The target is aryl-sulfate sulfotransferase from Pseudomonadota.

Target sequence: MCQIFTSAAPDLYASRARAIRLSGVATSLRLENIYWQALEEIGARDGLSVPQLVSRLHDELEQAGTLGDRANFTSFLRVTCTRYLQLQLQGLIPASPEVPIRTLDASAVLAGERRHAQRRQDKCSSRMDAARAA

Starting antibody Fv, numbered sequentially along each chain: VH: EVQLLESGGGLVQPGGSLRLSCAASGFTSSRDSMSWVRQAPGKGLEWVSAIFGTLLRTYYADSVKGRFTISRDNSKNTLYLQMNSLRAEDTAVYYCVKRPVYEENRKLKEKQSWGRGTTVTVSS VL: QSVLTQPPSVSEAPGQRVTIACSGSSSNIGANPVSWYQQLPGKAPTLLIYYNDQRPSGVSDRFSGSKSGTSASLAISGLQSEDEADYYCAAVDNSTNLSVFGGGTKVTVL

Predicted complex (target, then binder):
Amino acid sequence: MCQIFTSAAPDLYASRARAIRLSGVATSLRLENIYWQALEEIGARDGLSVPQLVSRLHDELEQAGTLGDRANFTSFLRVTCTRYLQLQLQGLIPASPEVPIRTLDASAVLAGERRHAQRRQDKCSSRMDAARAA
Amino acid sequence: EVQLLESGGGLVQPGGSLRLSCAASGFTSSRDSMSWVRQAPGKGLEWVSAIFGTLLRTYYADSVKGRFTISRDNSKNTLYLQMNSLRAEDTAVYYCVKRPVYEENRKLKEKQSWGRGTTVTVSS
Amino acid sequence: QSVLTQPPSVSEAPGQRVTIACSGSSSNIGANPVSWYQQLPGKAPTLLIYYNDQRPSGVSDRFSGSKSGTSASLAISGLQSEDEADYYCAAVDNSTNLSVFGGGTKVTVL
């Protein structure tokens, strides 16, 4: 098992900084190349370059009032990439890039994601209930 | 303008193998999603395989799963389809298809491009 | 058997309107955008309609697409001899994450 993970191509986790305008300010964001590759795929599905995608995600977080500092935003970007892949594995969004993300029913996708998270919570609750009964 | 040229088709016996190539020219980006579509003589279109995006994820029709392998060499702008254990049912014209790249909320900048096709005949 | 169902052929006189039905399910047309392809005799297919009803640059407004529920329709108004071709609908199927085509419809101009 360890060889699968330790033999990853070094370029995948090499980091790169890119200059992207966020809220009118040129900002340097540093991410590992595997995340830049994932953002490129996500953006391409909706006809956006990576800078355009990132800027729009930043604007949407600002409008929702959930954006913290820049360190929180880079964490959000990495989580977004991982969540994108997880939603595909869960069958909640199509893997095919022919299906734009903007055409998906966000409420349905989010509801499905919550159901998967609830299954995890139910497993934890069952263990706690069993411990109490003992 | 993006141009796609398939090659590697031919006559092969059942159980044989062929490797199809699709050379792309006329663009600088190398990470577009690409696919193979086939059309048996007098029949409709069938999606065969695709390789998507910069993560190089691959998909196969059930009829070819385990026998065909799609791959891409981005440094050469070339798409490949390795076809093993060929059957008479695989006889078709095989088209290379480049998926469109959307540009910045505009209409399709590049139309979905299809090659002219390469013919595979599986017969003894 | 194609996953999406189309009539095998339709025909009409020049200048008239034809429609081509494409019937699918909740896992494909009901969930995802529909594309239409035109294949002229002896030629490779070309994209005619994407995202249910959008025309690529250079496609005549005589071609229109629509989608309702699990069905889609392509309409050709002002039918011309140059429109004689096979027409295919396509959509991603969520149950398999694969693109699927209809069986194709041959349009004949009488």

All structures and binding effects here are computed rather than measured, so they may be mistaken.

The first mutant is VH Q112P, in CDR-H3, where Gln112 only grazes the target's Glu98. Computed binding goes down compared with the starting design, our baseline. The mutant cannot be placed reliably on the target. So light a contact is unlikely to explain that, and proline, with its rigid ring and missing backbone NH, may instead distort the base of the loop.

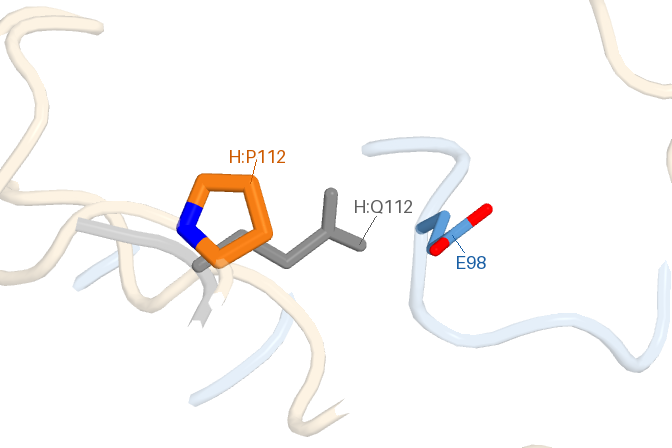
VH Q112P near target Glu98, with the old side chain in gray, the new one in orange and target residues in blue. Throughout, dashed lines are the polar contacts of just the one model drawn; the discussion ignores those that don't recur across predictions.

Next, VH R57K is paired with VL S99G. Arg57, in CDR-H2, forms a salt bridge with target Glu41 and a hydrogen bond with target Gln88, while Ser99, in CDR-L3, hydrogen-bonds to target Glu98. Predicted affinity is about the same, so the baseline stays. Lys57 keeps both of arginine's interactions and adds a hydrogen bond to the backbone of target Ala95, though it sits near the like charge of target Arg45. Gly99 loses contact, and VH Arg106 now lies against target Arg102, another positive pair. Lysine seems an adequate substitute, although gains and losses could be cancelling.

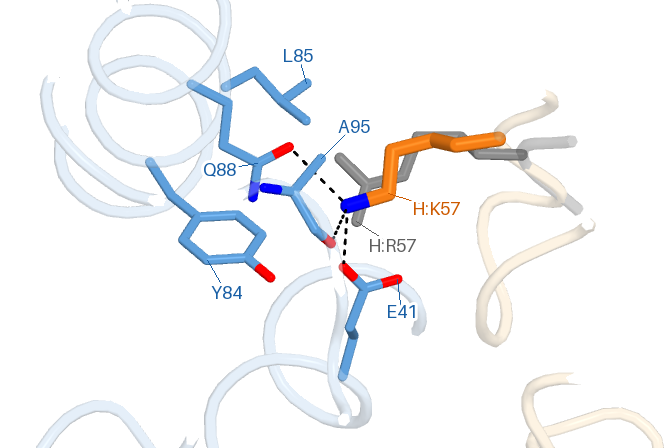
VH R57K with target Glu41, Tyr84, Leu85, Gln88 and Ala95.

VH G53R changes a CDR-H2 glycine that has no lasting contact with the target. The mutation is predicted to impair binding, and no dependable binding mode emerges. Arginine might look suited to the target's nearby Glu40 and Glu41, but the loop may need glycine's small size or backbone freedom here.

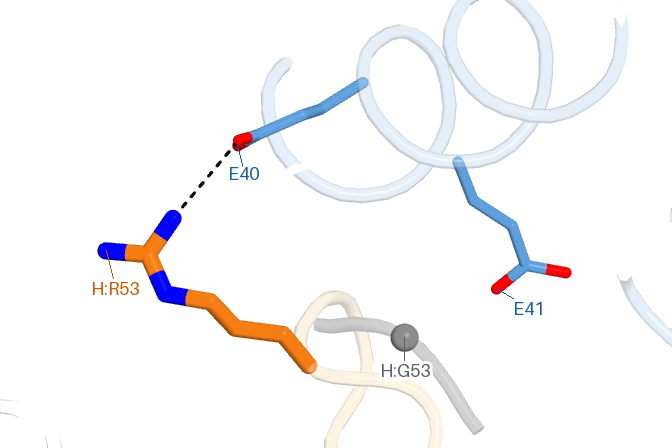
VH G53R beside target Glu40 and Glu41.

The next mutant combines VH F52V, L55V and E104I. In CDR-H2, Phe52 rests on target Ser96 and Pro97, and Leu55 lies along target Gln37, Ala38 and Glu41. Glu104, in CDR-H3, touches target Gln52. The modelled interface deteriorates, and the antibody's position becomes too uncertain to read contacts from. The two valines may be too short to cover the same surface, but the blame cannot be divided among the three mutations.

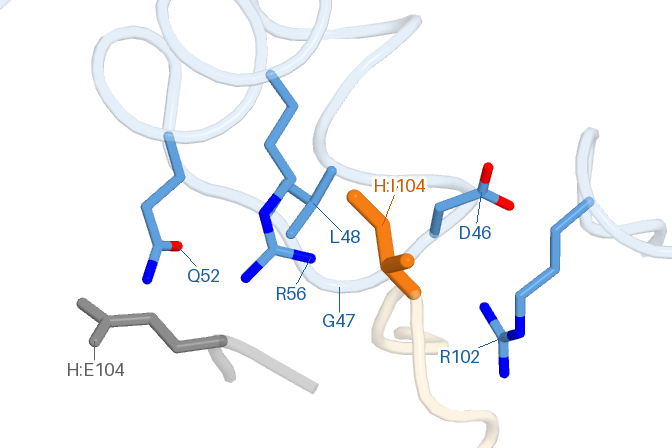
VH E104I, laid onto the earlier design's pose, with target Asp46, Gly47, Leu48, Gln52, Arg56 and Arg102.

VH Y102G and VL N94F alter both CDR3 loops. Tyr102 sits against target Gly47, and Asn94 only brushes target Pro94. Computed binding is essentially unchanged, and neither mutation is kept. Gly102 makes just faint contact with target Ala44 and Gly47, while neighbouring VH Val101 settles against Ala44. Phe94 spreads over target Gly91, Leu92, Ile93 and Pro94, a largely nonpolar stretch that suits an aromatic ring. One ring's gain may offset the other's loss, or neither may matter much.

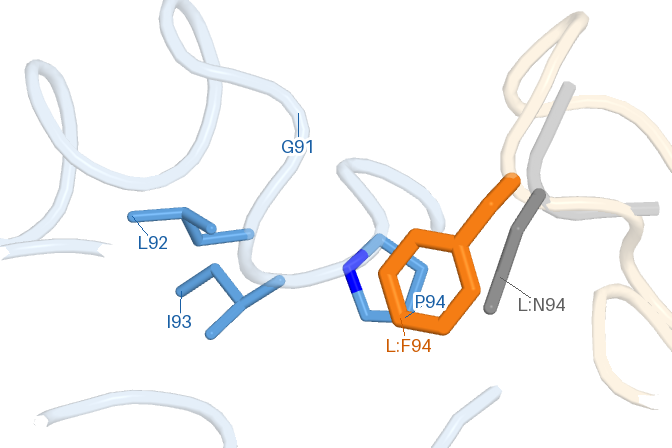
VL N94F with target Gly91, Leu92, Ile93 and Pro94.

VH T54S removes a single methyl group from CDR-H2. Thr54 hydrogen-bonds to the backbone of target Gln37 and leans on that residue and Glu40. Predicted affinity is lower, with no trustworthy placement of the mutant. Serine still has a hydroxyl, so the likely loss is threonine's branched shape, which can both fill space against the helix and stiffen the loop.

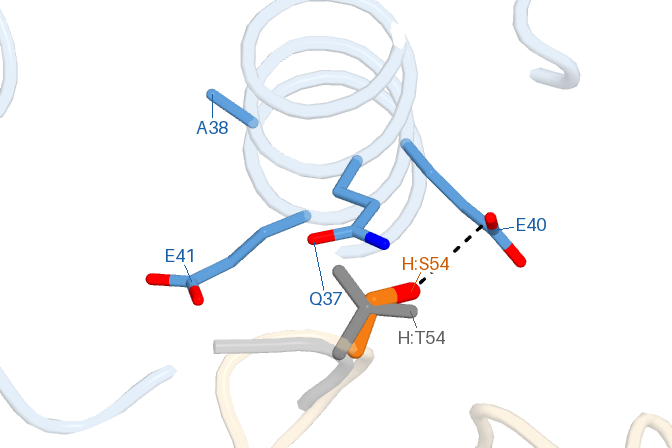
VH T54S with target Gln37, Ala38, Glu40 and Glu41.

VL N32D and N97S come together. Asn32, in CDR-L1, contacts target Val99, and Asn97, in CDR-L3, lies against target Ala95 and hydrogen-bonds to its backbone. The pair is predicted to impair binding, and the complex has no well-defined arrangement. Aspartate brings negative charge toward a target loop that already carries Glu98, and serine may be too short to reach Ala95. Either could be responsible.

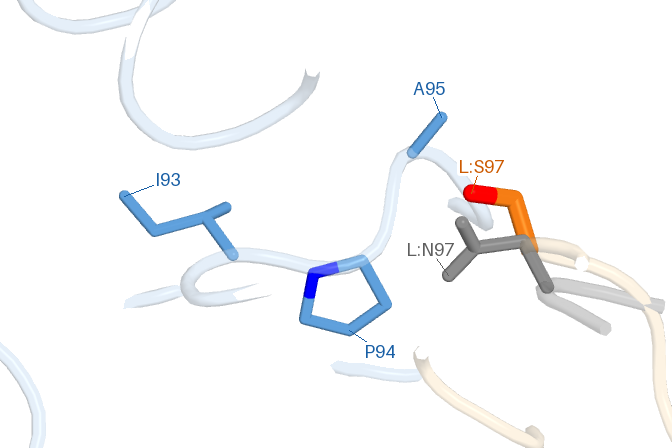
VL N97S with target Ile93, Pro94 and Ala95.

VH R99N replaces a CDR-H3 arginine that lies against target Glu98 without forming a salt bridge. Predicted affinity holds about level, so the starting design remains the baseline. Asn99 only skims target Pro97 and Glu98. Further along the loop, VH Tyr102 gains a backbone-to-backbone hydrogen bond with target Gly47, and VH Glu104 meets target Leu48. Those contacts may compensate, or the arginine may contribute little in this pose.

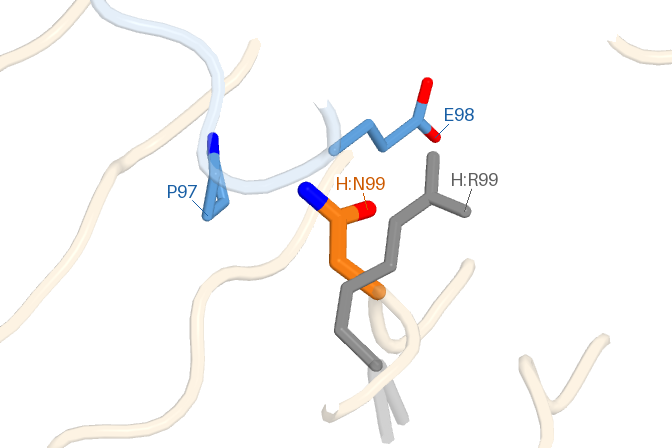
VH R99N with target Pro97 and Glu98.

VH P100A and L108S both change CDR-H3 residues that make no consistent target contact. Computed binding goes up, and this mutant becomes the baseline. Ala100 still has no partner, but Ser108 hydrogen-bonds to the backbone of target Asp46 and to target Arg102, and nestles against target Asp46 and Pro100.

The antibody also shifts on the target. VH Arg31, Arg57 and Arg99 gain hydrogen bonds to the backbones of target Leu48, Ala95 and Glu98, respectively. VH Tyr59 leaves target Ala95, and VL Asn32 leaves target Val99. A small hydroxyl plausibly suits the polar site better than leucine, and removing proline may let the loop rearrange, but the two effects are not separated.

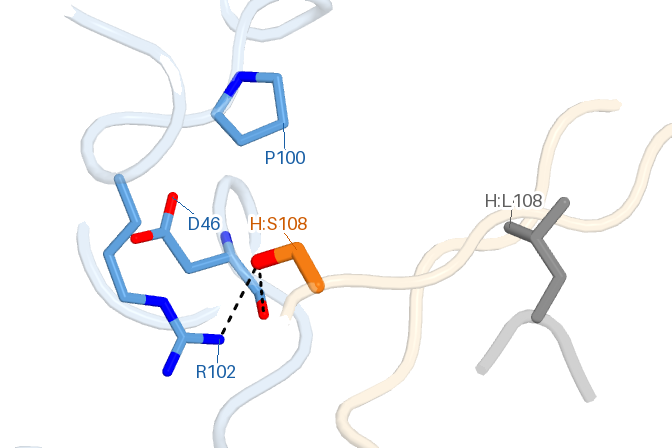
VH L108S, with the old binder laid onto the new pose, beside target Asp46, Pro100 and Arg102.

On this baseline, the next mutant carries VH R31W, F52D and S108D. Arg31, in CDR-H1, forms a salt bridge with target Glu40, touches Ala44 and bonds to the Leu48 backbone. Phe52 now covers target Pro97 and Glu98, and Ser108 makes the contacts just described. Predicted affinity is lower, so the set is dropped.

Trp31 lies against target Ala44, Leu48 and Ser49 but makes neither of arginine's polar interactions. Asp52 still touches target Pro97 but puts negative charge near target Glu41. Asp108 loses contact, perhaps repelled by target Asp46, and VH Glu103 loses a salt bridge to target Arg102. Some new contacts form, including VH Tyr102 and Glu104 with that arginine. All three mutations make the binder more negative against an acidic surface, a plausible shared cause.

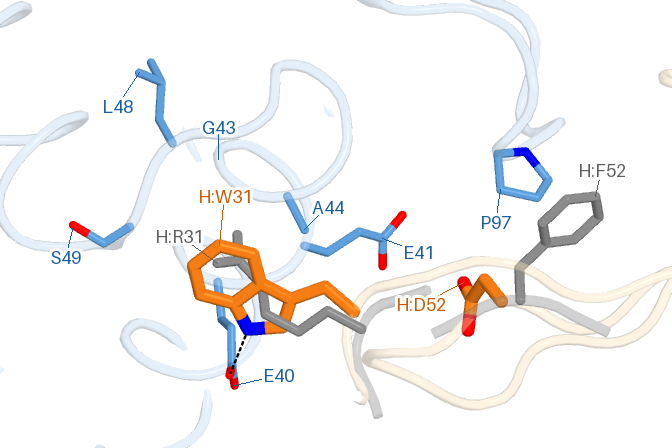
VH R31W and F52D with target Glu40, Glu41, Gly43, Ala44, Leu48, Ser49 and Pro97.

Now consider VH S33R, T54V and L55M. In the shifted pose, neither Ser33 in CDR-H1 nor Thr54 holds a steady contact, and Leu55 touches target Glu41. The modelled interface improves, and all three are carried forward. Arg33 forms a salt bridge with target Glu98, Val54 meets target Glu40, and Met55 stays against Glu41. VH Arg57 gives up its bond to the target's Ala95 backbone.

The new charge pair is an appealing explanation, though no mutant isolates it. Valine keeps the branching that serine lacked at position 54, which again suggests that shape matters more than the hydroxyl. Methionine, unlike the earlier valine at 55, retains a long reach.

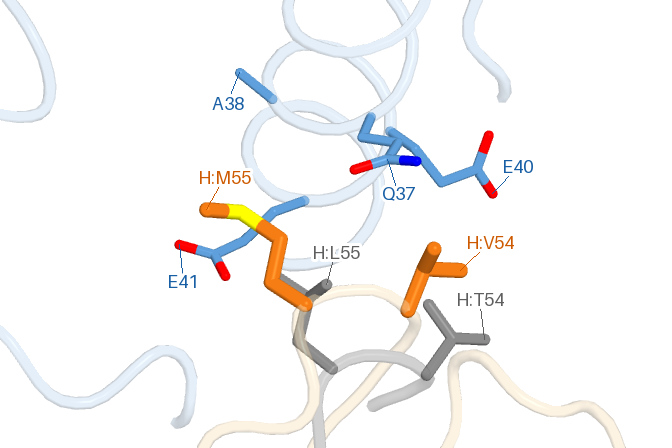
VH L55M and T54V with target Gln37, Ala38, Glu40 and Glu41.

VH T58I changes a CDR-H2 threonine with no regular partner on the target. It is predicted to improve binding and joins the baseline. Ile58 has no partner either, and some contacts disappear: the VH Arg106 backbone bond to target Arg102, VL Asn97 against target Ser96, and the VL Ser99 hydrogen bond to target Glu98. The contacts do not explain this result, though isoleucine might steady the strand beside Arg57.

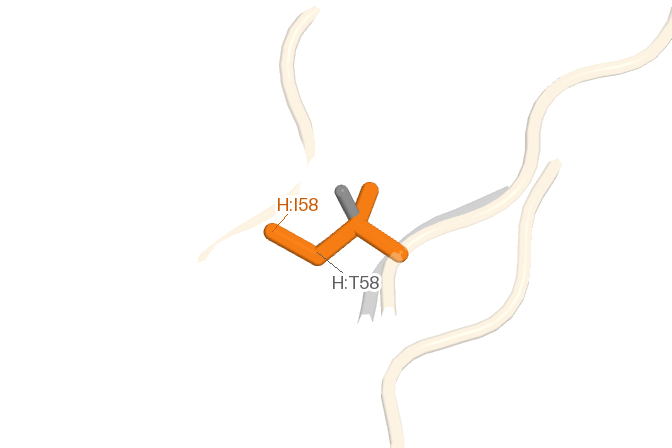
VH T58I, with no target residue close enough to be drawn.

VH R57I swaps that neighbouring arginine, which lies against target Glu41 and Pro97, with a salt bridge to Glu41 and a hydrogen bond to Gln88. Computed binding goes down sharply, and the baseline keeps Arg57. Isoleucine retains only the Pro97 contact. VH Glu103 also loses its backbone bond to target Gly47, while VH Arg106, VL Pro33 and VL Tyr51 pick up contacts with target Arg102, Val99 and Thr103, respectively. Since lysine was tolerated earlier, this site appears to need a long, positive hydrogen-bond donor.

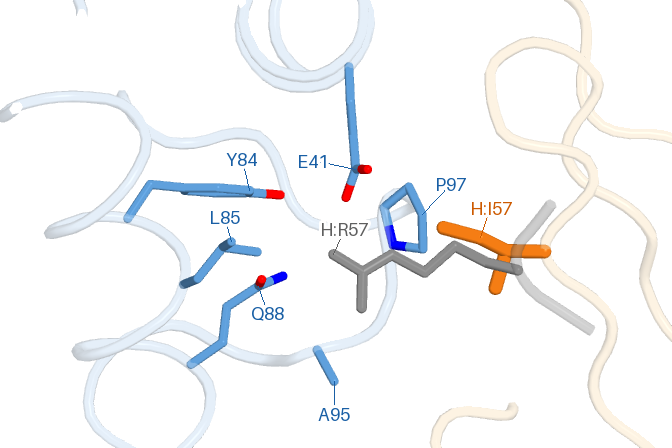
VH R57I with target Glu41, Tyr84, Leu85, Gln88, Ala95 and Pro97.

Another mutant combines VH R57A and E103D with VL S99H. Arg57 has the same partners as before. Glu103, in CDR-H3, forms salt bridges with target Arg56 and Arg102, touches Leu48 and bonds backbone to backbone with Gly47. VL Ser99 is only just in reach of target Glu98. Predicted affinity is much lower.

Asp103 keeps all of glutamate's interactions, and His99 hydrogen-bonds to target Glu98, but Ala57 touches only target Pro97. VH Arg33 trades its Glu98 salt bridge for bonds to the backbones of target Arg45 and Pro97, and VH Arg99 takes over that bridge. VL Asn32 and Val92 lose contacts with the same target loop. Given the R57I result, losing Arg57 is the likeliest cause, although the other mutations may contribute.

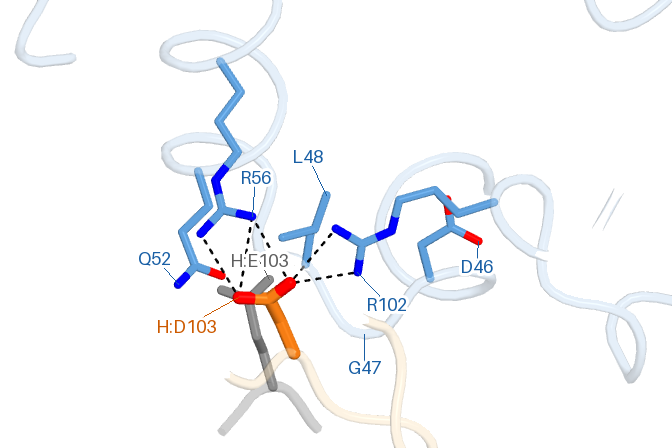
VH E103D with target Asp46, Gly47, Leu48, Gln52, Arg56 and Arg102.

The best design overall carries VH S33R, T54V, L55M, T58I, P100A and L108S, with VL unchanged. Its predicted affinity is much higher than the starting design's, and its modelled interface is moderately confident.

Final sequence: VH: EVQLLESGGGLVQPGGSLRLSCAASGFTSSRDRMSWVRQAPGKGLEWVSAIFGVMLRIYYADSVKGRFTISRDNSKNTLYLQMNSLRAEDTAVYYCVKRAVYEENRKSKEKQSWGRGTTVTVSS VL: QSVLTQPPSVSEAPGQRVTIACSGSSSNIGANPVSWYQQLPGKAPTLLIYYNDQRPSGVSDRFSGSKSGTSASLAISGLQSEDEADYYCAAVDNSTNLSVFGGGTKVTVL

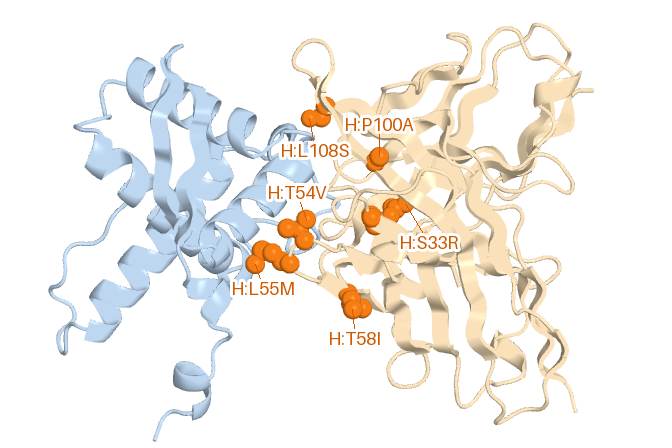
The whole final complex, with the target in pale blue, the binder in pale orange and side chains that differ from the start as orange spheres.

For this target, the predictions favor positive side chains facing its exposed glutamates. The clearest case is VH position 57, where arginine or lysine reaches target Glu41 and Gln88. VH Arg31 against target Glu40 and VH Arg33 against target Glu98 follow the same pattern, with less direct evidence. The target's basic patch of Arg56 and Arg102 takes an acidic residue at VH 103, and a small hydroxyl at VH 108 fits between target Asp46 and Arg102.

The predictions also favor nonpolar coverage: an aromatic ring at VH 52 over target Pro97, and a branched residue at VH 54 and a long one at VH 55 along the target helix from Gln37 to Glu41. Isoleucine at VH 58 appears to help indirectly, while VL Asn32, Tyr51 and Val92 line the target loop from Glu98 to Pro100. Avoid uncharged replacements at VH 57, serine at VH 54, arginine at VH 53 and proline at VH 112, and be wary of adding negative charge near the target's acidic residues.